# Fitting a nanobody to a Rhodobacterales PH domain-containing protein

A lysine stands out on one strand of our target, a PH domain-containing protein from Rhodobacterales. It offers a positive charge next to a helix rich in glutamates and a cluster of hydrophobic side chains.

Target sequence: MEKFNFIVDVMNNGPIERMESFVHEEFLFFKEYGMQDRGEWLSEIRELVEGDWQFKEPNLVAENEDVLVFNHIVLDDGQKFRVTAVNFSKDGQTWRLSTHRTLIKD

Starting nanobody: QVKLEESGGGLVQAGGSLRLSCAASGSTISRYDSGWFRQAPGKEREFVADITPGSGSTYYADSVKGRFTIYRDNYKNTVYLQMNSLKPEDTAVYYCNAEWSFEQKYYWGQGTQVTVSS

Computed backbone of the complex, before any changes:
Amino acid sequence: MEKFNFIVDVMNNGPIERMESFVHEEFLFFKEYGMQDRGEWLSEIRELVEGDWQFKEPNLVAENEDVLVFNHIVLDDGQKFRVTAVNFSKDGQTWRLSTHRTLIKD
Amino acid sequence: QVKLEESGGGLVQAGGSLRLSCAASGSTISRYDSGWFRQAPGKEREFVADITPGSGSTYYADSVKGRFTIYRDNYKNTVYLQMNSLKPEDTAVYYCNAEWSFEQKYYWGQGTQVTVSS
């Protein structure tokens, strides 16, 4: 739970500089329709952390030295989604990230 | 926060061209992953094109590669979609979007109708 707790704390409480040392220089975030490099991703994350971002219902699925899988809840356009994040590590840092969201029906 | 307004849609003959515009207000569009989706009646919304924050790397659906070009004008806070060699199957409502990728949260414009006649 070490990496999971760290990510939740930084995203909820900042400062974003804590995340910068955790993110590998070769970091890529794979999106359904493209990808972001380290600079692009951290730029977006800074906007969230310096704003009012808070995880909703963060839930650890699996964690070891190589991989971290967790999910959380996002409200978007009046609908509730579960967003699942899959992180891979390299040299003790987050190296690859992918996310997927699924609709939560009432 | 960010508000998006599409324009430039209309009726065009097959083989023609249109340029769609997505004017952003309330925030700077280059901070977002932004792009275009489209939806034909009775079909699911489908991806068209994407432009990344800052660097402006671009990604396209296979069905539009070589015909459509996405680009951003940061001074005008506007994302464009240049559509060339239009086909009847490109007929749809085109939606501009901005995305916070960590949240997978999307901000959508109202849509602009593109109709391609044979």
């Amino acid at each position: 739970m070490e990496k999971f707790n760290f990510i939740v704390d930084v995203m909820n409480n900042g400062p974003i500089e804590r995340m910068e040392s955790f993110v590998h220089e070769e970091f890529l975030f794979f999106k359904e329709y493209g990808m972001q490099d380290r600079g692009e991703w951290l730029s977006e994350i800074r906007e969230l952390v310096e704003g009012d971002w808070q995880f909703k219902e963060p839930n650890l699925v699996a964690e070891n030295e190589d991989v971290l899988v967790f999910n959380h809840i996002v409200l978007d356009d009046g609908q509730k989604f579960r967003v699942t994040a899959v992180n891979f590590s390299k040299d003790g840092q987050t190296w690859r990230l992918s996310t997927h969201r699924t609709l939560i029906k009432d | 926060q960010v508000k998006l307004e599409e324009s430039g849609g209309g009726l065009v003959q097959a083989g023609g061209s249109l340029r769609l515009s997505c004017a952003a207000s309330g925030s700077t569009i280059s901070r977002y992953d932004s792009g275009w989706f489209r939806q034909a009646p009775g079909k699911e919304r489908e991806f068209v094109a994407d432009i990344t924050p800052g660097s402006g790397s671009t990604y396209y659906a296979d069905s539009v590669k070589g015909r459509f070009t996405i680009y951003r004008d940061n001074y005008k806070n506007t994302v464009y979609l240049q559509m060339n060699s239009l086909k009847p199957e490109d007929t749809a409502v085109y939606y501009c979007n901005a995305e916070w990728s960590f949240e997978q949260k999307y901000y959508w414009g109202q849509g602009t109708q593109v109709t391609v006649s044979s």

All structures and outcomes here come from modelling and remain unverified by experiment. Numbering runs sequentially along each chain, without an antibody scheme. Each mutant is compared with the working design, the best so far.

## 1. S57T

Binder S57, in CDR2, only grazes target E40. If it became threonine, would binding suffer?

Result: No, predicted binding holds steady, and we keep serine. Threonine hydrogen-bonds to E40, but that glutamate already has partners in binder T52 and S55, so another may add little.

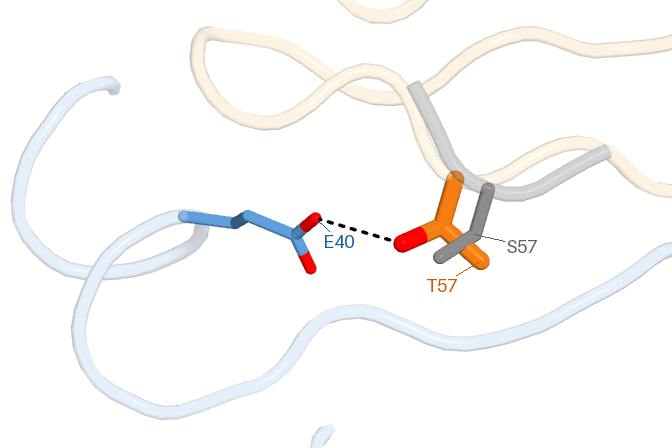
S57T beside target E40, with the old side chain gray, the new one orange and target residues blue. Only one of the repeated predictions is pictured each time, with dashes for its possible hydrogen bonds; the text follows the consensus of the predictions, so the two can differ.

## 2. P53Y

Binder P53, also in CDR2, rests against target Q36. Is P53Y a tighter or a looser binder than the working design?

Result: Looser, the model predicts. Tyrosine leaves Q36 to lie against target S43 and E44 and hydrogen-bond to E47. Meanwhile, binder S101 and Q104 lose hydrogen bonds to target Q36 and the T99 backbone, respectively. Accommodating the large ring may disturb CDR3.

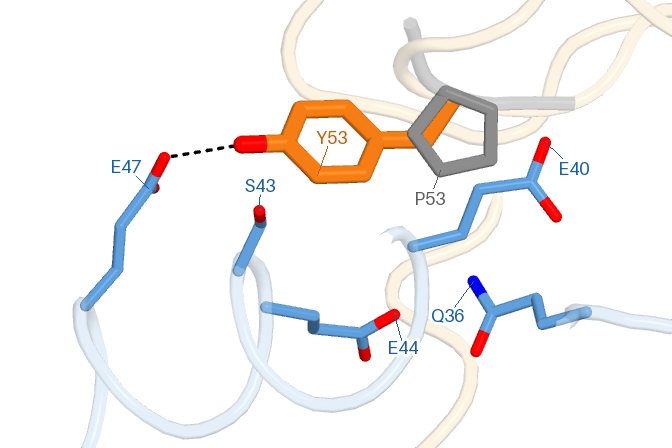
P53Y with target Q36, E40, S43, E44 and E47.

## 3. F102M

Binder F102, in CDR3, fills a pocket lined by target M11, W41, I45, L48, W53 and F55, while its backbone hydrogen-bonds to E44. What does F102M do to binding?

Result: Nothing notable is predicted, so phenylalanine stays. Methionine loses both tryptophans and the backbone bond but retains the other pocket contacts. A flexible hydrophobic chain apparently serves about as well as the ring.

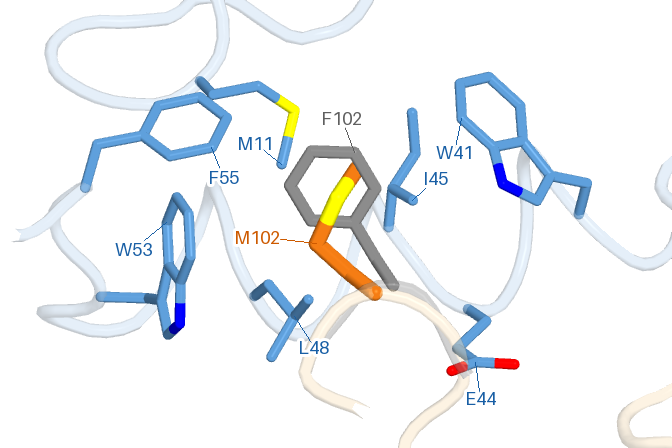
F102M among target M11, W41, E44, I45, L48, W53 and F55.

## 4. S57V

Return to binder S57 and its faint touch on target E40. Can we order S57V without worrying about losing binding?

Result: Yes, binding is expected to hold, though with no gain we keep serine. Valine has no hydroxyl and makes no lasting target contact. Since serine, threonine and valine perform alike, this position probably contributes little.

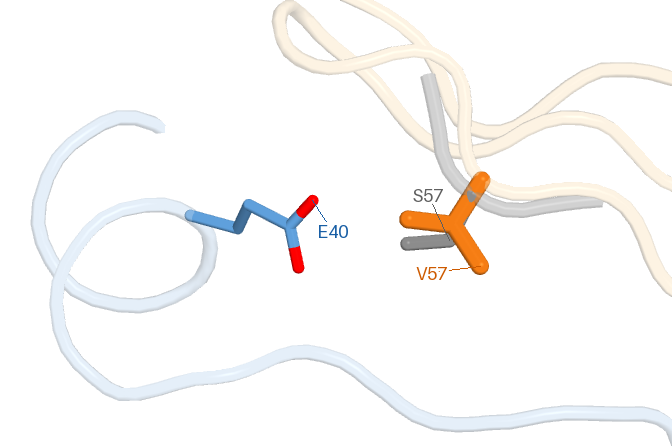
S57V near target E40.

## 5. F102K

Binder F102 still sits in the pocket around target W41, I45 and F55. What happens to affinity when F102K is introduced?

Result: Predicted affinity falls sharply. The model cannot place this mutant with confidence, so we have no contacts to read. Lysine and methionine are both long and flexible, which points to the cost of burying a charge as the likely problem.

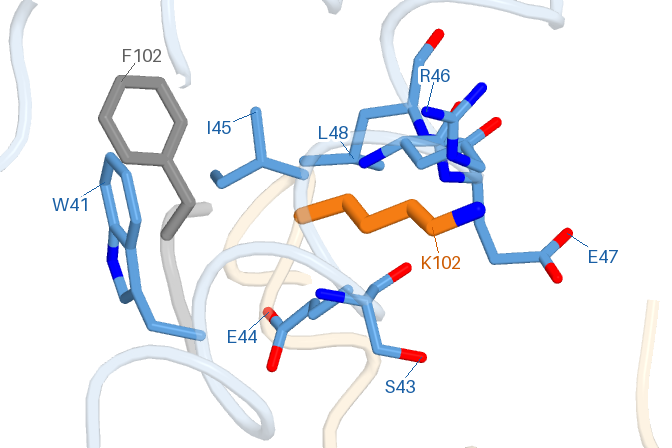
F102K laid onto the earlier design's pose, with target W41, S43, E44, I45, R46, E47 and L48.

## 6. W100H

Binder W100, in CDR3, lies along the target helix against E44, E47 and L48. If it became histidine, would binding suffer?

Result: No, computed binding is about the same, and tryptophan stays. Histidine touches only E44, and binder Q104 loses some contact with target T99 and H100. Tryptophan's broad face seems to earn little on this acidic surface.

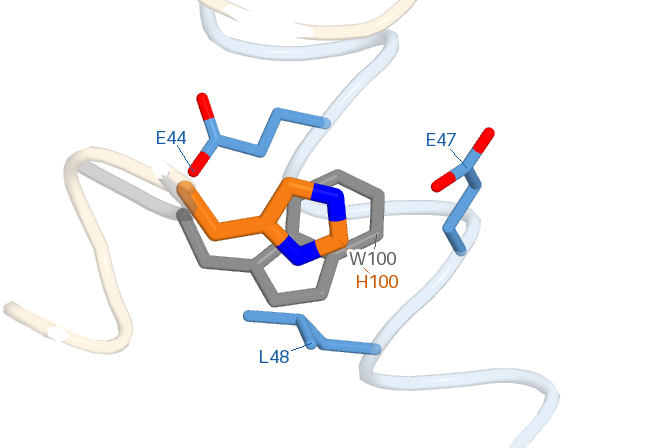
W100H against target E44, E47 and L48.

## 7. G54V

Binder G54, in CDR2, has no persistent contact with the target. Does G54V make a tighter or a looser binder?

Result: Tighter, by prediction, and this becomes the working design. Valine merely brushes target S43, too little to explain the gain. Elsewhere, binder D50 forms a salt bridge with target K31. Replacing flexible glycine may steady the loop in a useful shape.

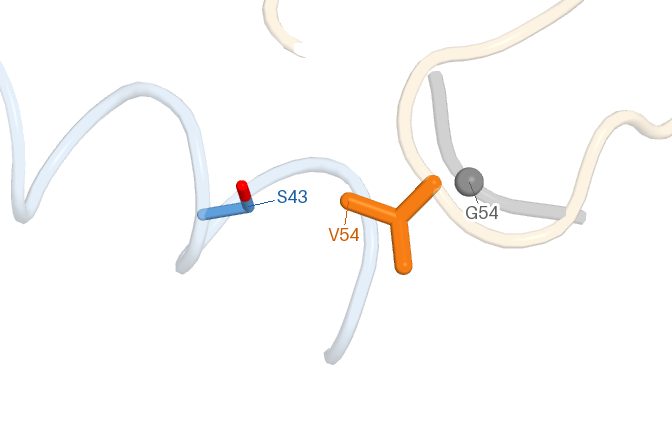
G54V beside target S43.

## 8. S101R

Binder S101, in CDR3, nestles against target F29 and K31, with a hydrogen bond to Q36 and a backbone bond to E44. What does S101R do to binding?

Result: It greatly weakens modelled binding. Arginine keeps the backbone bond but brings its positive charge close to target K31. Both it and binder D33 fail to hydrogen-bond to Q36. Repulsion and crowding are the likely causes.

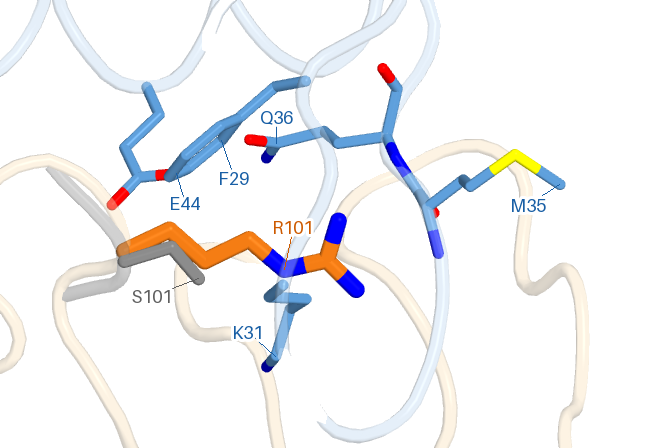
S101R with target F29, K31, M35, Q36 and E44.

## 9. Y106W

Binder Y106, in CDR3, leans on target R101 and bonds through its backbone to D76. Can we order Y106W without fear of losing binding?

Result: No, binding is predicted to drop. Tryptophan still meets R101, but the D76 bond disappears, as does the bridge from binder D50 to target K31. Losing a backbone bond through a side-chain change suggests that the larger ring shifts the loop.

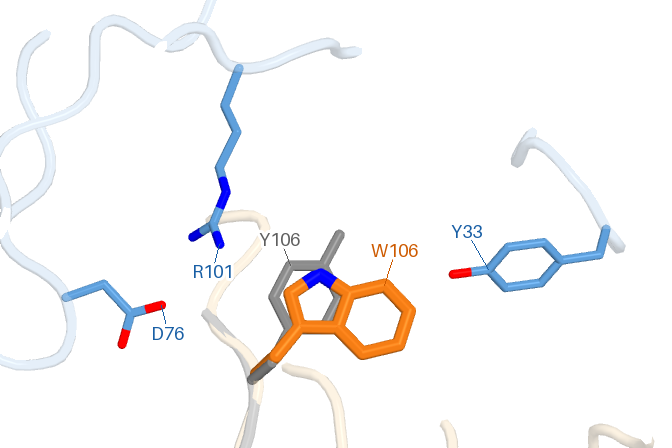
Y106W with target Y33, D76 and R101.

## 10. P53L

Binder P53 remains against target Q36, now with valine as its neighbor. What happens to affinity with P53L?

Result: Computed affinity rises, and we carry the change forward. Leucine keeps Q36 and also reaches target E40 and E44. Unlike the rigid tyrosine ring, it seems to add packing without abandoning the original contact, although tyrosine was tried before G54V.

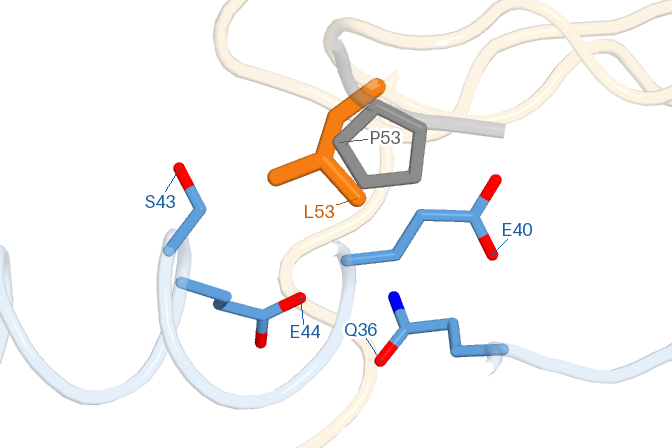
P53L with target Q36, E40, S43 and E44.

## 11. S55P

Binder S55, in CDR2, both touches and hydrogen-bonds to target E40. If it became proline, would binding suffer?

Result: Yes, the model expects it to suffer. Proline still touches E40 but has neither a hydroxyl nor a backbone NH to donate a hydrogen bond. Binder D33 also ends up near the like-charged target E44. The missing bond is the simplest explanation, though proline may strain the loop too.

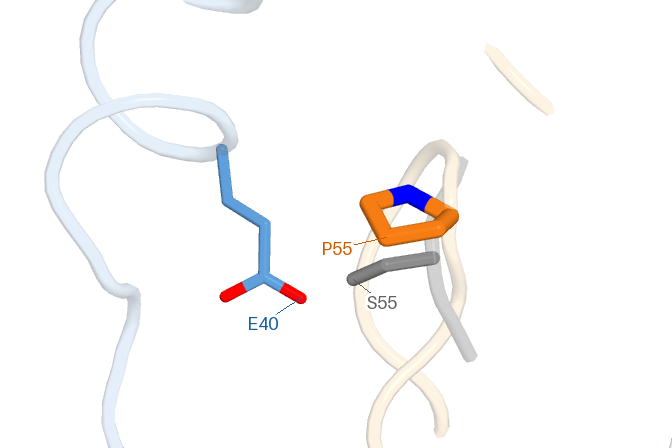
S55P beside target E40.

## 12. W100R

In the working design, binder W100 contacts target E44 and E47. Is W100R a tighter or a looser binder?

Result: The prediction is tighter, so arginine joins the working design. It lies along E44 and forms a salt bridge with E47. A long, positive side chain probably complements this acidic helix better than tryptophan or the shorter, mostly neutral histidine.

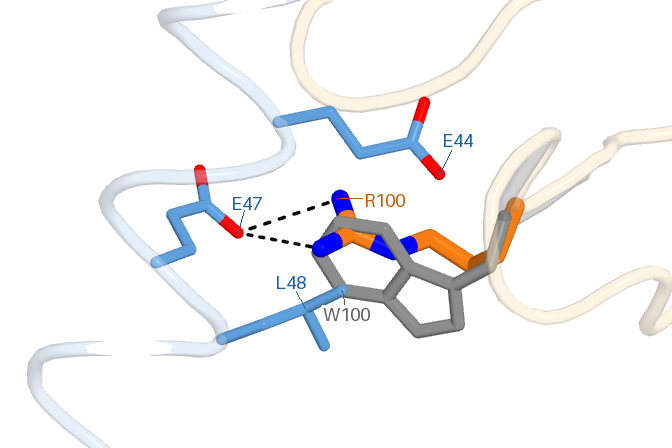
W100R against target E44, E47 and L48.

## 13. K105G

Binder K105, in CDR3, packs against target V74 and D76. What does K105G do to binding?

Result: Predicted binding weakens severely, and no reliable bound arrangement emerges. Glycine removes the packing and a positive charge near D76, and it also loosens the backbone. This mutant cannot tell us which matters most.

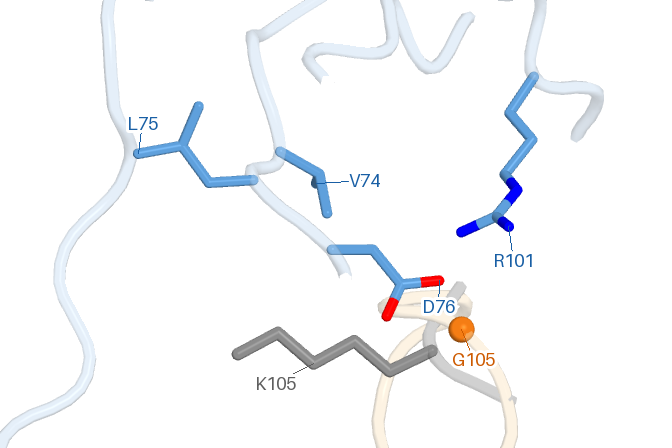
K105G with target V74, L75, D76 and R101.

## 14. S101A

Binder S101 now touches target F29, hydrogen-bonds to Q36 and keeps its backbone bond to E44. Can we order S101A without risking binding?

Result: Yes, modelled binding holds steady, and we stay with serine. Alanine gives up the Q36 bond but preserves the rest. Set beside S101R, this suggests that being small and uncharged matters more here than having a hydroxyl.

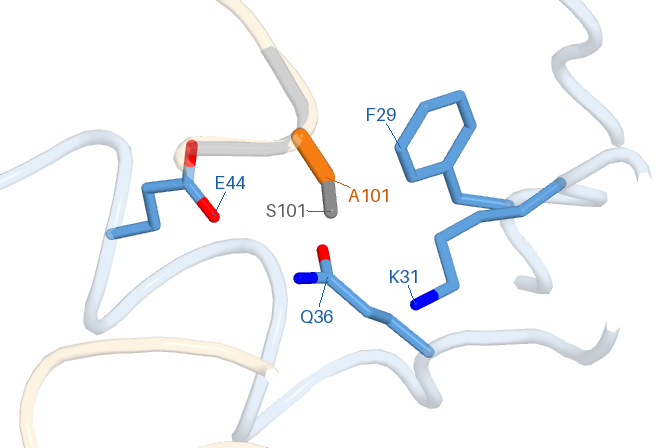
S101A with target F29, K31, Q36 and E44.

## 15. R100Y

Binder R100 rests on target E44 and pairs its charge with E47. What happens to affinity when R100Y is introduced?

Result: Affinity falls steeply in the model. Tyrosine only skims E44, and the salt bridge is gone. Having now seen three different rings here, we can infer that arginine's advantage comes from its charge and reach.

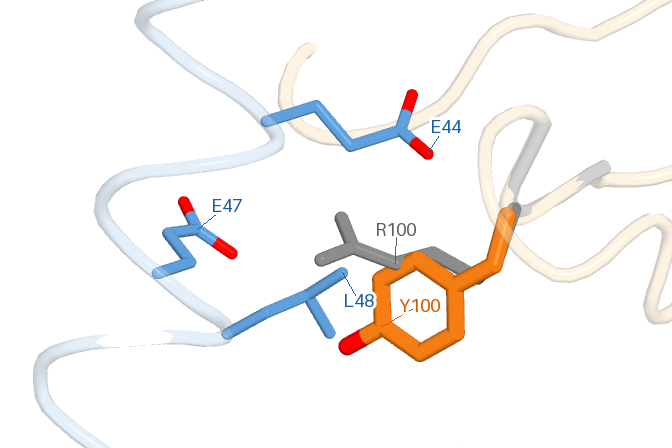
R100Y near target E44, E47 and L48.

## 16. E103I

Binder E103, in CDR3, touches target L48 and W53 and sits near the negative charge of E44. If it became isoleucine, would binding suffer?

Result: No, predicted binding improves, and we keep the change. Isoleucine retains L48 and W53 and adds target H72, although binder F102 gives up its own contacts with L48 and W53. Removing a repulsion and placing a nonpolar group at the pocket's rim probably both help.

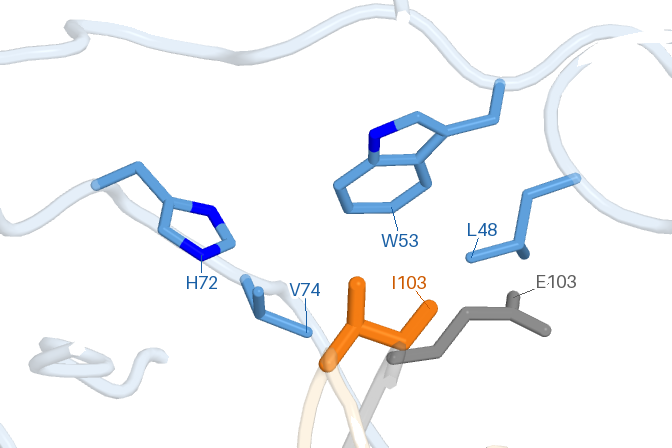
E103I with target L48, W53, H72 and V74.

## The final design

The best design is P53L+G54V+W100R+E103I. It is predicted to bind far better than the starting nanobody, and its interface is modelled with confidence.

Final sequence: QVKLEESGGGLVQAGGSLRLSCAASGSTISRYDSGWFRQAPGKEREFVADITLVSGSTYYADSVKGRFTIYRDNYKNTVYLQMNSLKPEDTAVYYCNAERSFIQKYYWGQGTQVTVSS

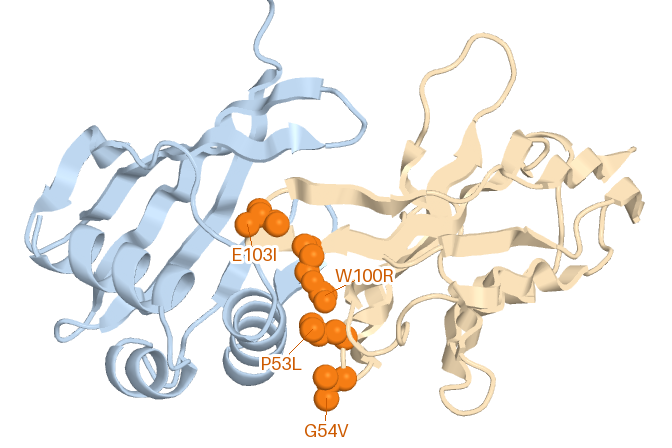
The whole final complex, with the target pale blue, the binder pale orange and the changed side chains as orange spheres.

## What does this target want?

The predictions favor a hydrophobic anchor in CDR3: phenylalanine or methionine at binder position 102, with isoleucine beside it at 103. Avoid lysine in that pocket and glutamate at its rim. Position 101 does best small and uncharged, because target K31 is close.

Around the anchor, the predictions favor matching charges. Arginine at binder position 100 suits target E47 better than the rings tried. Binder R31 also pairs with E47, and binder D33, D50 and E99 pair with target K31, though these were never varied. The same caveat applies to binder Q104, bonded to target T99 and R101, and to framework F37 and F47, which pack against target Y33.

At the end of CDR3, the model prefers lysine to glycine at 105 and tyrosine to tryptophan at 106. In CDR2, it favors leucine over tyrosine at 53, valine over glycine at 54, and a hydrogen-bonding serine over proline at 55, while 57 tolerates each small residue tried.